Biochemist: One helical glutamate of YlqD, a protein from Eubacteriales, sits right against the first binding loop of our starting nanobody. Here are the two chains.

The target: MLKITRPVLVKVRVTDGYKKNLAQELQESIARLELELRQLELQARKLEEMAKKNPGGVQAALVQLEQEKQKRLDKRLELLDNIKEIGRLPNGSEVLQGKVESIVDVQVGDDWRKLMSAEVVIKDGRVVEIRSPKPEVDHD

The starting nanobody: QVQLVESGGGLVQVGGSLRLSCVVSGSSFFFSTLGWYRQAPGKRREMVADIFPRGITDYAGSVKGRFTISRDNAKKTSYLQMNNVKPEDTGVYYCRLILGDSYWGQGTQVTVSS

The predicted pose of the binder on its target:
Amino acid sequence: MLKITRPVLVKVRVTDGYKKNLAQELQESIARLELELRQLELQARKLEEMAKKNPGGVQAALVQLEQEKQKRLDKRLELLDNIKEIGRLPNGSEVLQGKVESIVDVQVGDDWRKLMSAEVVIKDGRVVEIRSPKPEVDHD
Amino acid sequence: QVQLVESGGGLVQVGGSLRLSCVVSGSSFFFSTLGWYRQAPGKRREMVADIFPRGITDYAGSVKGRFTISRDNAKKTSYLQMNNVKPEDTGVYYCRLILGDSYWGQGTQVTVSS
């Protein structure tokens, strides 16, 4: 008896629960970015006050700080756009989330394509379907 | 309409580095799986790397440790960073997007010379 590993595709069925959990995760990331933006704004005000005393001494730091602010603003816009995409995704659709490996026994006579084709479908954290997709028609 | 445009291909010396880009339009990028595939002359198209919507990656054994796939959701772009390239990495590299159906770019040539 020979044991081998095979790939298994992991798909998630879209539900309102899935959308809610994913949107909440993105909202938490936005909250962290907003905290970082507030810290960068405080640093910018501090550097601007120092520039009144020594205008040439802080110019490079101000440029770097503005770049760090822009990175976070861009990321915030991305996350907001992703939240909009979540709202548009139809319930019942399937999203390919990843790939895992399973162990399977190989015997003489096994159909190799069937052994190497496997999918699991997860709905609200539970496996609801295990598939072995093959051509619908076999003309042997 | 879904469009995938690859760029960044070209001539690179053995041991060198190259970064490929794939810009995607007309699709729900956030929920899509992005991939890079390659085809050498006379060979079948083969998987190089996949990156799933939540950022999990998968690599062909021949490139693991040398290539890195990444995605930038804001720019709707997939990247393939190719380091320590070898002659066998020569081929046309295709970007793939999976969202129910698969969509392919037109490919970008990578040629590794000694």

What surrounds that glutamate?

Structural biologist: Every structure and binding outcome we discuss is computed, not measured. Numbering each chain sequentially, with no antibody scheme, the glutamate is the target's E85. It accepts hydrogen bonds from the binder's S28 and F30 and pairs with framework K76. In CDR1, F30 and F31 lie against a largely hydrophobic, mostly helical patch of the target. The binder's T33, F52 and I98 meet a target strand at L96, while its R54 and D58 form salt bridges with the target's E25 and K99.

Biochemist: Taking that as the working design, what does R54P in CDR2 do?

Structural biologist: Computed binding goes down. The salt bridge with the target's helical E25 is gone, and proline only rests against Q97 on the strand. The missing charge is a likely cause, though proline also constrains the loop.

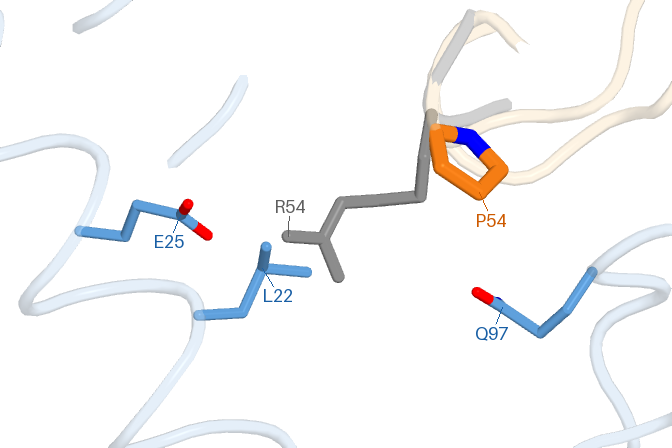
R54P near target L22, E25 and Q97, with the old side chain gray, the new one orange and target residues blue. The close-ups each come from a single predicted structure, whose polar contacts are dashed; the description keeps to bonds found in a majority of the models.

Biochemist: What about S28H and F30N in CDR1, together with R54Y?

Structural biologist: Computed binding drops sharply, and the mutant cannot be placed reliably. The old residues supplied hydrogen bonds to target E85, an aromatic ring against L22, L26 and N82, and the bridge to E25. Polar asparagine seems a poor substitute beside leucines, but the blame cannot be divided.

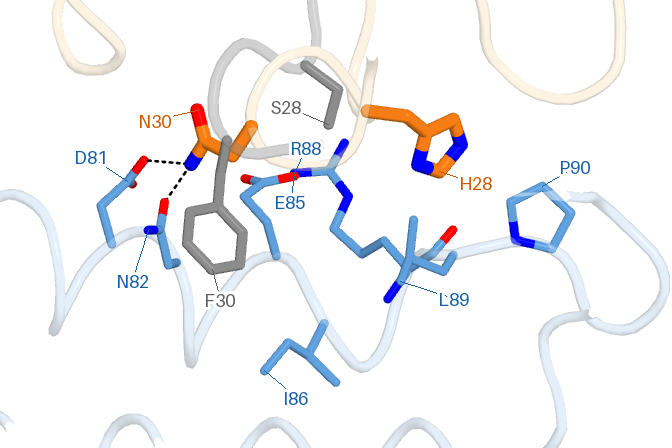
F30N and S28H, with target N82, E85, I86 and R88.

Biochemist: And F29S in CDR1, with F52Y and R54S in CDR2?

Structural biologist: Computed binding goes far down, again with no dependable structure. The binder's F29 only grazed target E85, and F52 covered the strand from L96 to K99. Serine cannot replace the bridge from R54 to E25, which may contribute, though no mutation is isolated here.

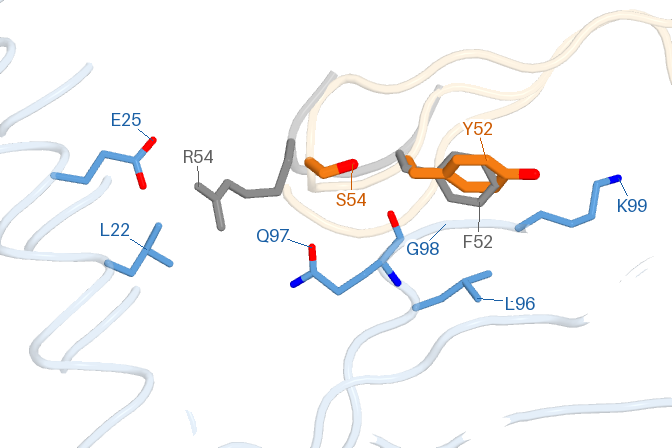
F52Y and R54S, laid onto the earlier design's pose, with target E25 and L96 to K99.

Biochemist: How does I56N in CDR2 fare?

Structural biologist: Computed binding goes up, making this the working design. Isoleucine had no lasting partner, whereas asparagine brushes target Q97 and G98. Framework R44 also meets target D140. An amide may suit exposed strand backbone better than a hydrocarbon does, but such light contacts explain little.

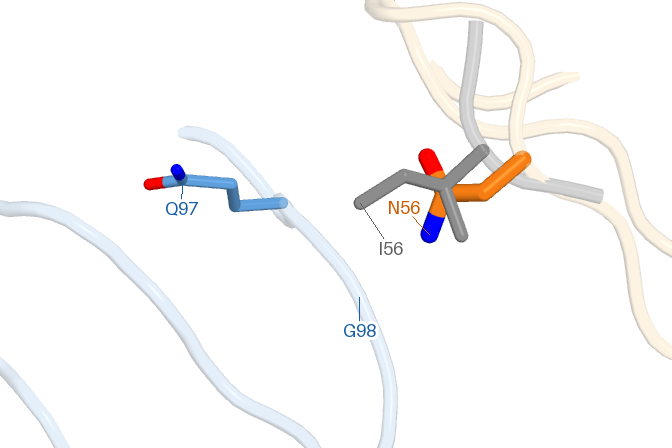
I56N beside target Q97 and G98.

Biochemist: What happens with F31V in CDR1?

Structural biologist: It raises computed binding and is carried forward. Phenylalanine touched target Y18, L22, E85, I86, L89 and V95, and valine keeps only L89 and V95. However, the binder's P53 now meets target Q97, and its G100 forms a backbone-to-backbone hydrogen bond with E94, while R44 leaves D140. Perhaps the smaller hydrophobic side chain lets the other loops settle against the strand.

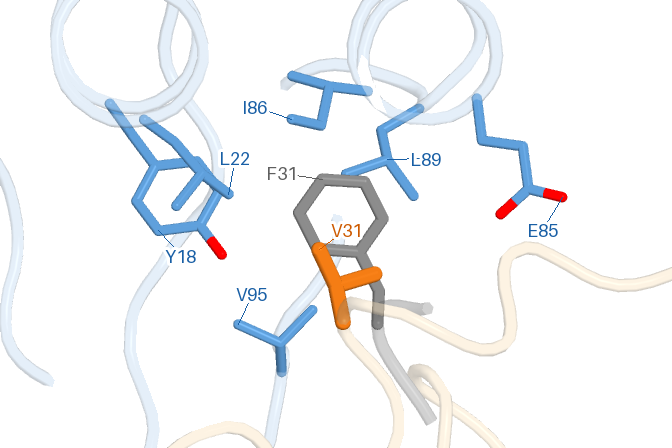
F31V among target Y18, L22, E85, I86, L89 and V95.

Biochemist: What does F52Y do by itself?

Structural biologist: Computed binding stays level, so phenylalanine remains. Tyrosine still covers target L96, Q97 and G98, though not K99. Either flat ring seems to suit a stretch where glycine leaves the backbone exposed.

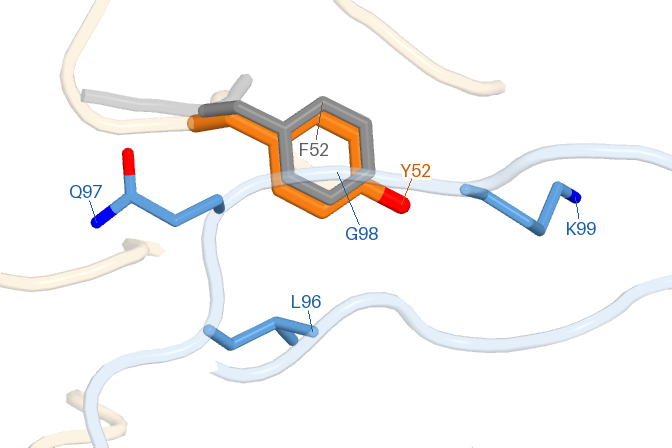
F52Y over target L96, Q97, G98 and K99.

Biochemist: And S102A in CDR3?

Structural biologist: There is no real change in computed binding, and serine stays. Alanine cannot make the hydrogen bond to E136 in a target loop, and the binder's F52 slips off K99. That hydrogen bond appears dispensable, perhaps because water can replace it.

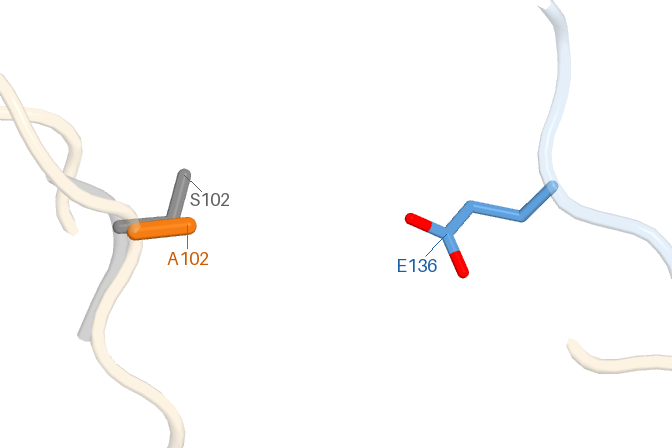
S102A near target E136.

Biochemist: How about S27N in CDR1?

Structural biologist: Computed binding holds steady, and the mutation is left behind. Serine only skimmed target E85. The longer asparagine hydrogen-bonds to R88, and the binder's S28 backbone bonds to E85, yet neither brings a visible benefit.

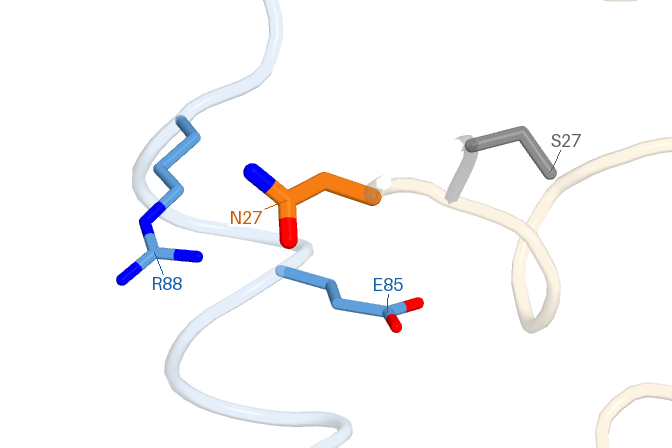
S27N beside target E85 and R88.

Biochemist: What comes of P53L in CDR2?

Structural biologist: Up goes computed binding, and leucine joins the working design. Proline lay against target Q97, whereas leucine reaches the hydrophobic L22. The binder's V31 now nestles against E85 and I86, with a backbone hydrogen bond to E85. In exchange, binder F30 leaves L22, F52 leaves K99, and G100 loses its bond to E94. I infer that a better seating of CDR1 on the helix outweighs those losses.

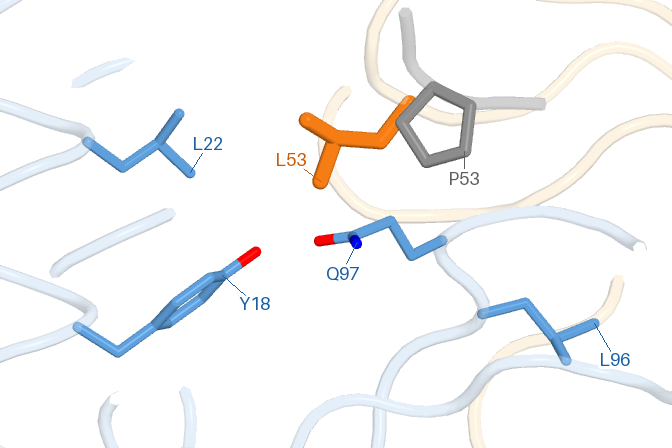
P53L with target Y18, L22, L96 and Q97.

Biochemist: How does F52Y behave in this setting?

Structural biologist: It leaves computed binding about where it was and is not kept. Both rings cover target L96 to G98. The binder's D58 loses its salt bridge with K99, at no apparent cost.

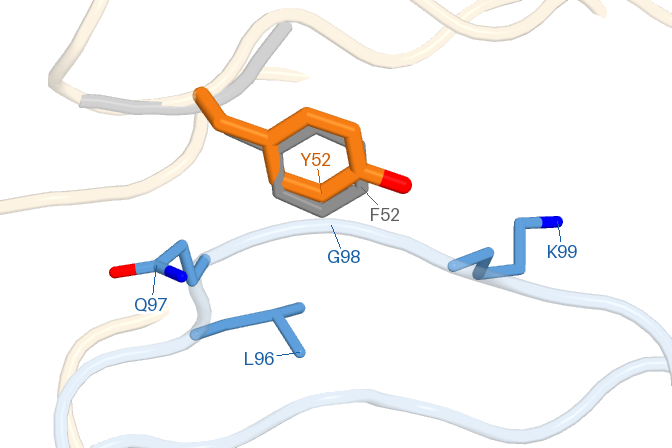
F52Y along the target strand from L96 to K99.

Biochemist: What about D58E in CDR2?

Structural biologist: Computed binding is essentially unchanged, so aspartate stays. The longer glutamate still touches target K99 but forms no salt bridge, and the binder's V31 loses its backbone bond to E85. Keeping a charge does not guarantee keeping the pairing, though here it seems to matter little.

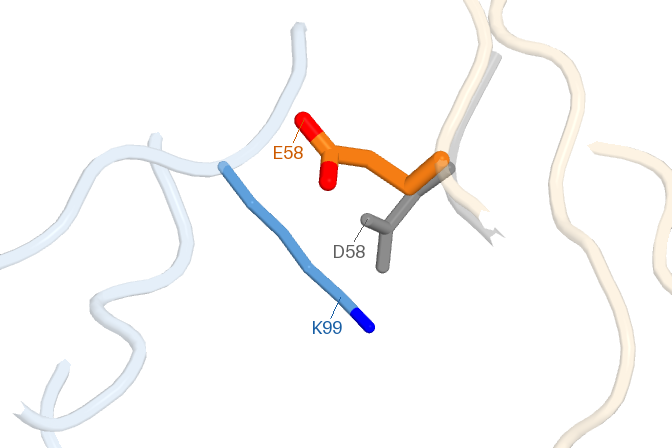
D58E next to target K99.

Biochemist: And G100Y in CDR3?

Structural biologist: This mutant matches the working design in computed binding and does not replace it. Glycine hardly reached target E94, while tyrosine lies against P90 and S93. Meanwhile the binder's R96 and S102 both let go of target E136, so gains and losses may cancel.

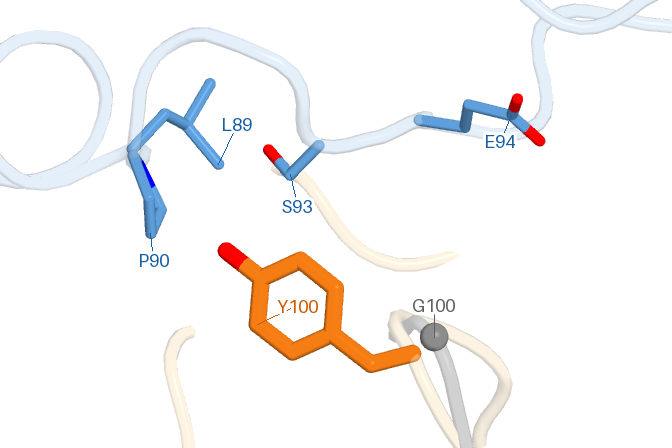
G100Y near target L89, P90, S93 and E94.

Biochemist: What does D50E in CDR2 do?

Structural biologist: Computed binding hardly moves, and aspartate is retained. The extra methylene turns a glancing contact with target K99 into a salt bridge. Surface charges pay to shed their water, which could offset the attraction.

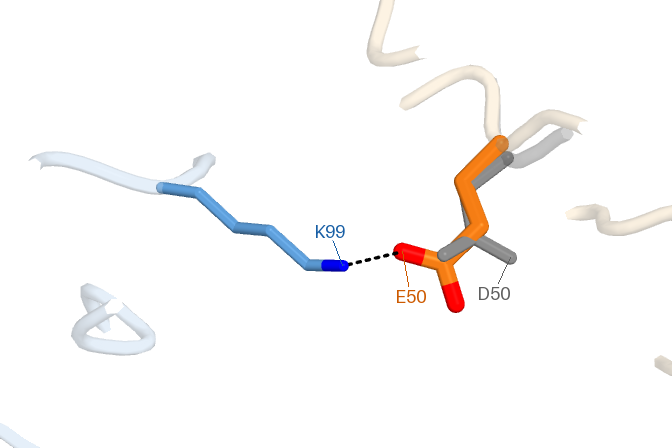
D50E beside target K99.

Biochemist: Suppose L34A in CDR1, F52Y and G100Q come together?

Structural biologist: Computed binding rises, and all three enter the working design. The binder's Q100 hydrogen-bonds to the backbone of target E94, which glycine scarcely touched. Y52 covers the same strand residues as before, position 34 stays clear of the target, and binder D58 loses its bridge to K99. F52Y alone was neutral, which points toward the glutamine's bond or an internal effect of L34A, but neither is isolated.

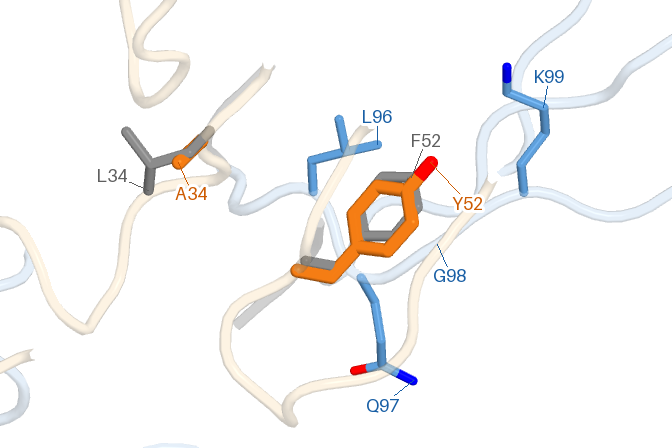
F52Y and L34A, with target L96, Q97, G98 and K99.

Biochemist: What about F29I, R54Y and N56Q as a set?

Structural biologist: Computed binding falls steeply, leaving no trustworthy placement, so the set is dropped. In the working design, the binder's F29 backbone bonds to target E85, R54 pairs with E25, and N56 bonds to the backbone of Q97. Any of these could be disturbed. Every mutant lacking R54 so far has lost ground, although only the proline came alone.

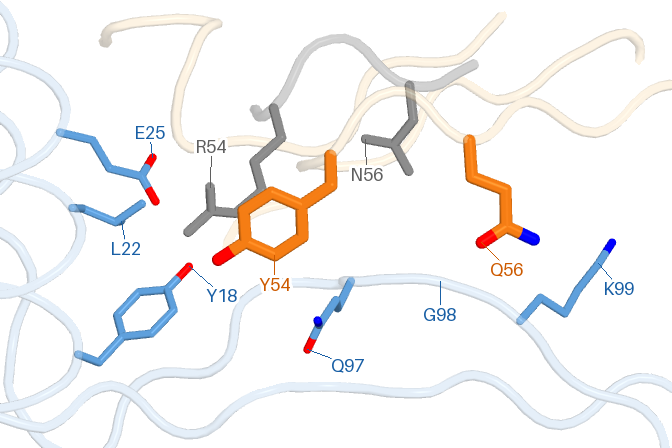
R54Y and N56Q near target E25, Q97 and G98.

Biochemist: How does D50E do in the current working design?

Structural biologist: Computed binding comes out much the same, and aspartate stays. It had no regular partner, while glutamate forms a salt bridge with target K99, as does the binder's D58. Binder Q100 gains a hydrogen bond to S93, but R96 loses its bridge to E136. Extra pairing with this lysine again seems to buy little.

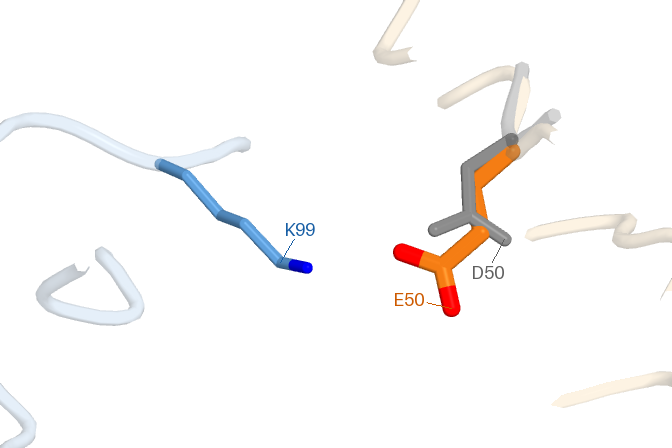
D50E and target K99.

Biochemist: And D58Y?

Structural biologist: Computed binding is flat, so tyrosine is not adopted. It lies against target K99, as aspartate did, and adds a hydrogen bond to E101. The binder's D50 picks up a salt bridge to K99, and Q100 bonds to S93. Position 58 appears to tolerate quite different chemistry.

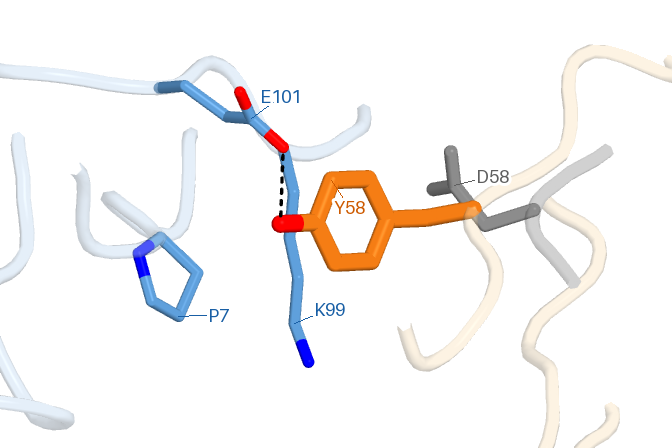
D58Y with target P7, K99 and E101.

Biochemist: What happens with T33I in CDR1?

Structural biologist: Computed binding goes down heavily, and no reliable complex emerges. Threonine sits against target L96, and in the starting design it also hydrogen-bonded to that residue's backbone. Isoleucine is larger and lacks the hydroxyl, so it may crowd the strand or bury a backbone group without a partner.

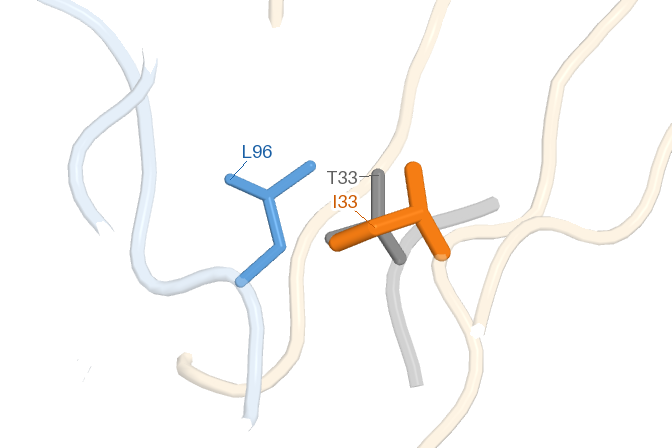
T33I beside target L96.

Biochemist: Where does that leave us?

Structural biologist: The best design carries F31V, L34A, F52Y, P53L, I56N and G100Q. Its computed binding is far above that of the start, and its interface is predicted with confidence.

Its sequence: QVQLVESGGGLVQVGGSLRLSCVVSGSSFFVSTAGWYRQAPGKRREMVADIYLRGNTDYAGSVKGRFTISRDNAKKTSYLQMNNVKPEDTGVYYCRLILQDSYWGQGTQVTVSS

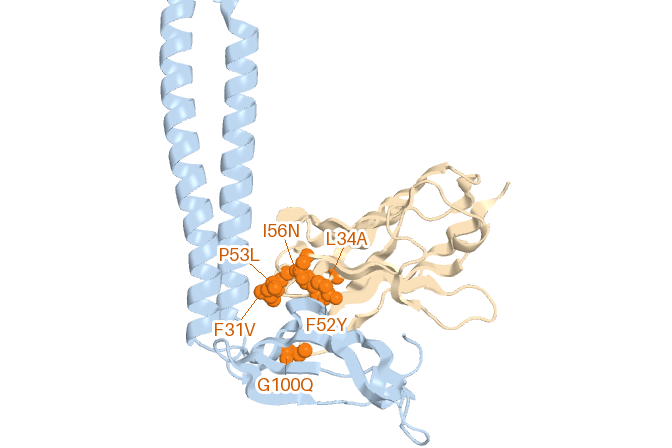
The final complex, with the target pale blue, the binder pale orange and side chains that differ from the start as orange spheres.

Biochemist: So what does this target want from a binder?

Structural biologist: The predictions favor gripping its helices and its strand together. On the helical side, the backbone of binder residues 29 to 31 hydrogen-bonds to target E85. An aromatic residue at 30 lies against L26, N82 and I86, and a compact hydrophobic one at 31 meets I86 and L89. Leucine is preferred to proline at 53, although its contact with L22 is not a clear feature of the final model. Arginine at 54 supplies the positive charge for E25.

On the strand, they favor threonine at binder position 33, which surrounds target L96 together with the binder's I98 and either aromatic ring at 52. Asparagine at 56 bonds to the backbone of Q97. Glutamine at 100 does the same with E94, though its own benefit is unproven.

They argue against replacing R54, putting isoleucine at 33, returning to a bulky ring at 31, or changing several contacting residues of CDR1 and CDR2 at once. Extra polar contacts to the target's R88, K99 or E101 bring no predicted gain.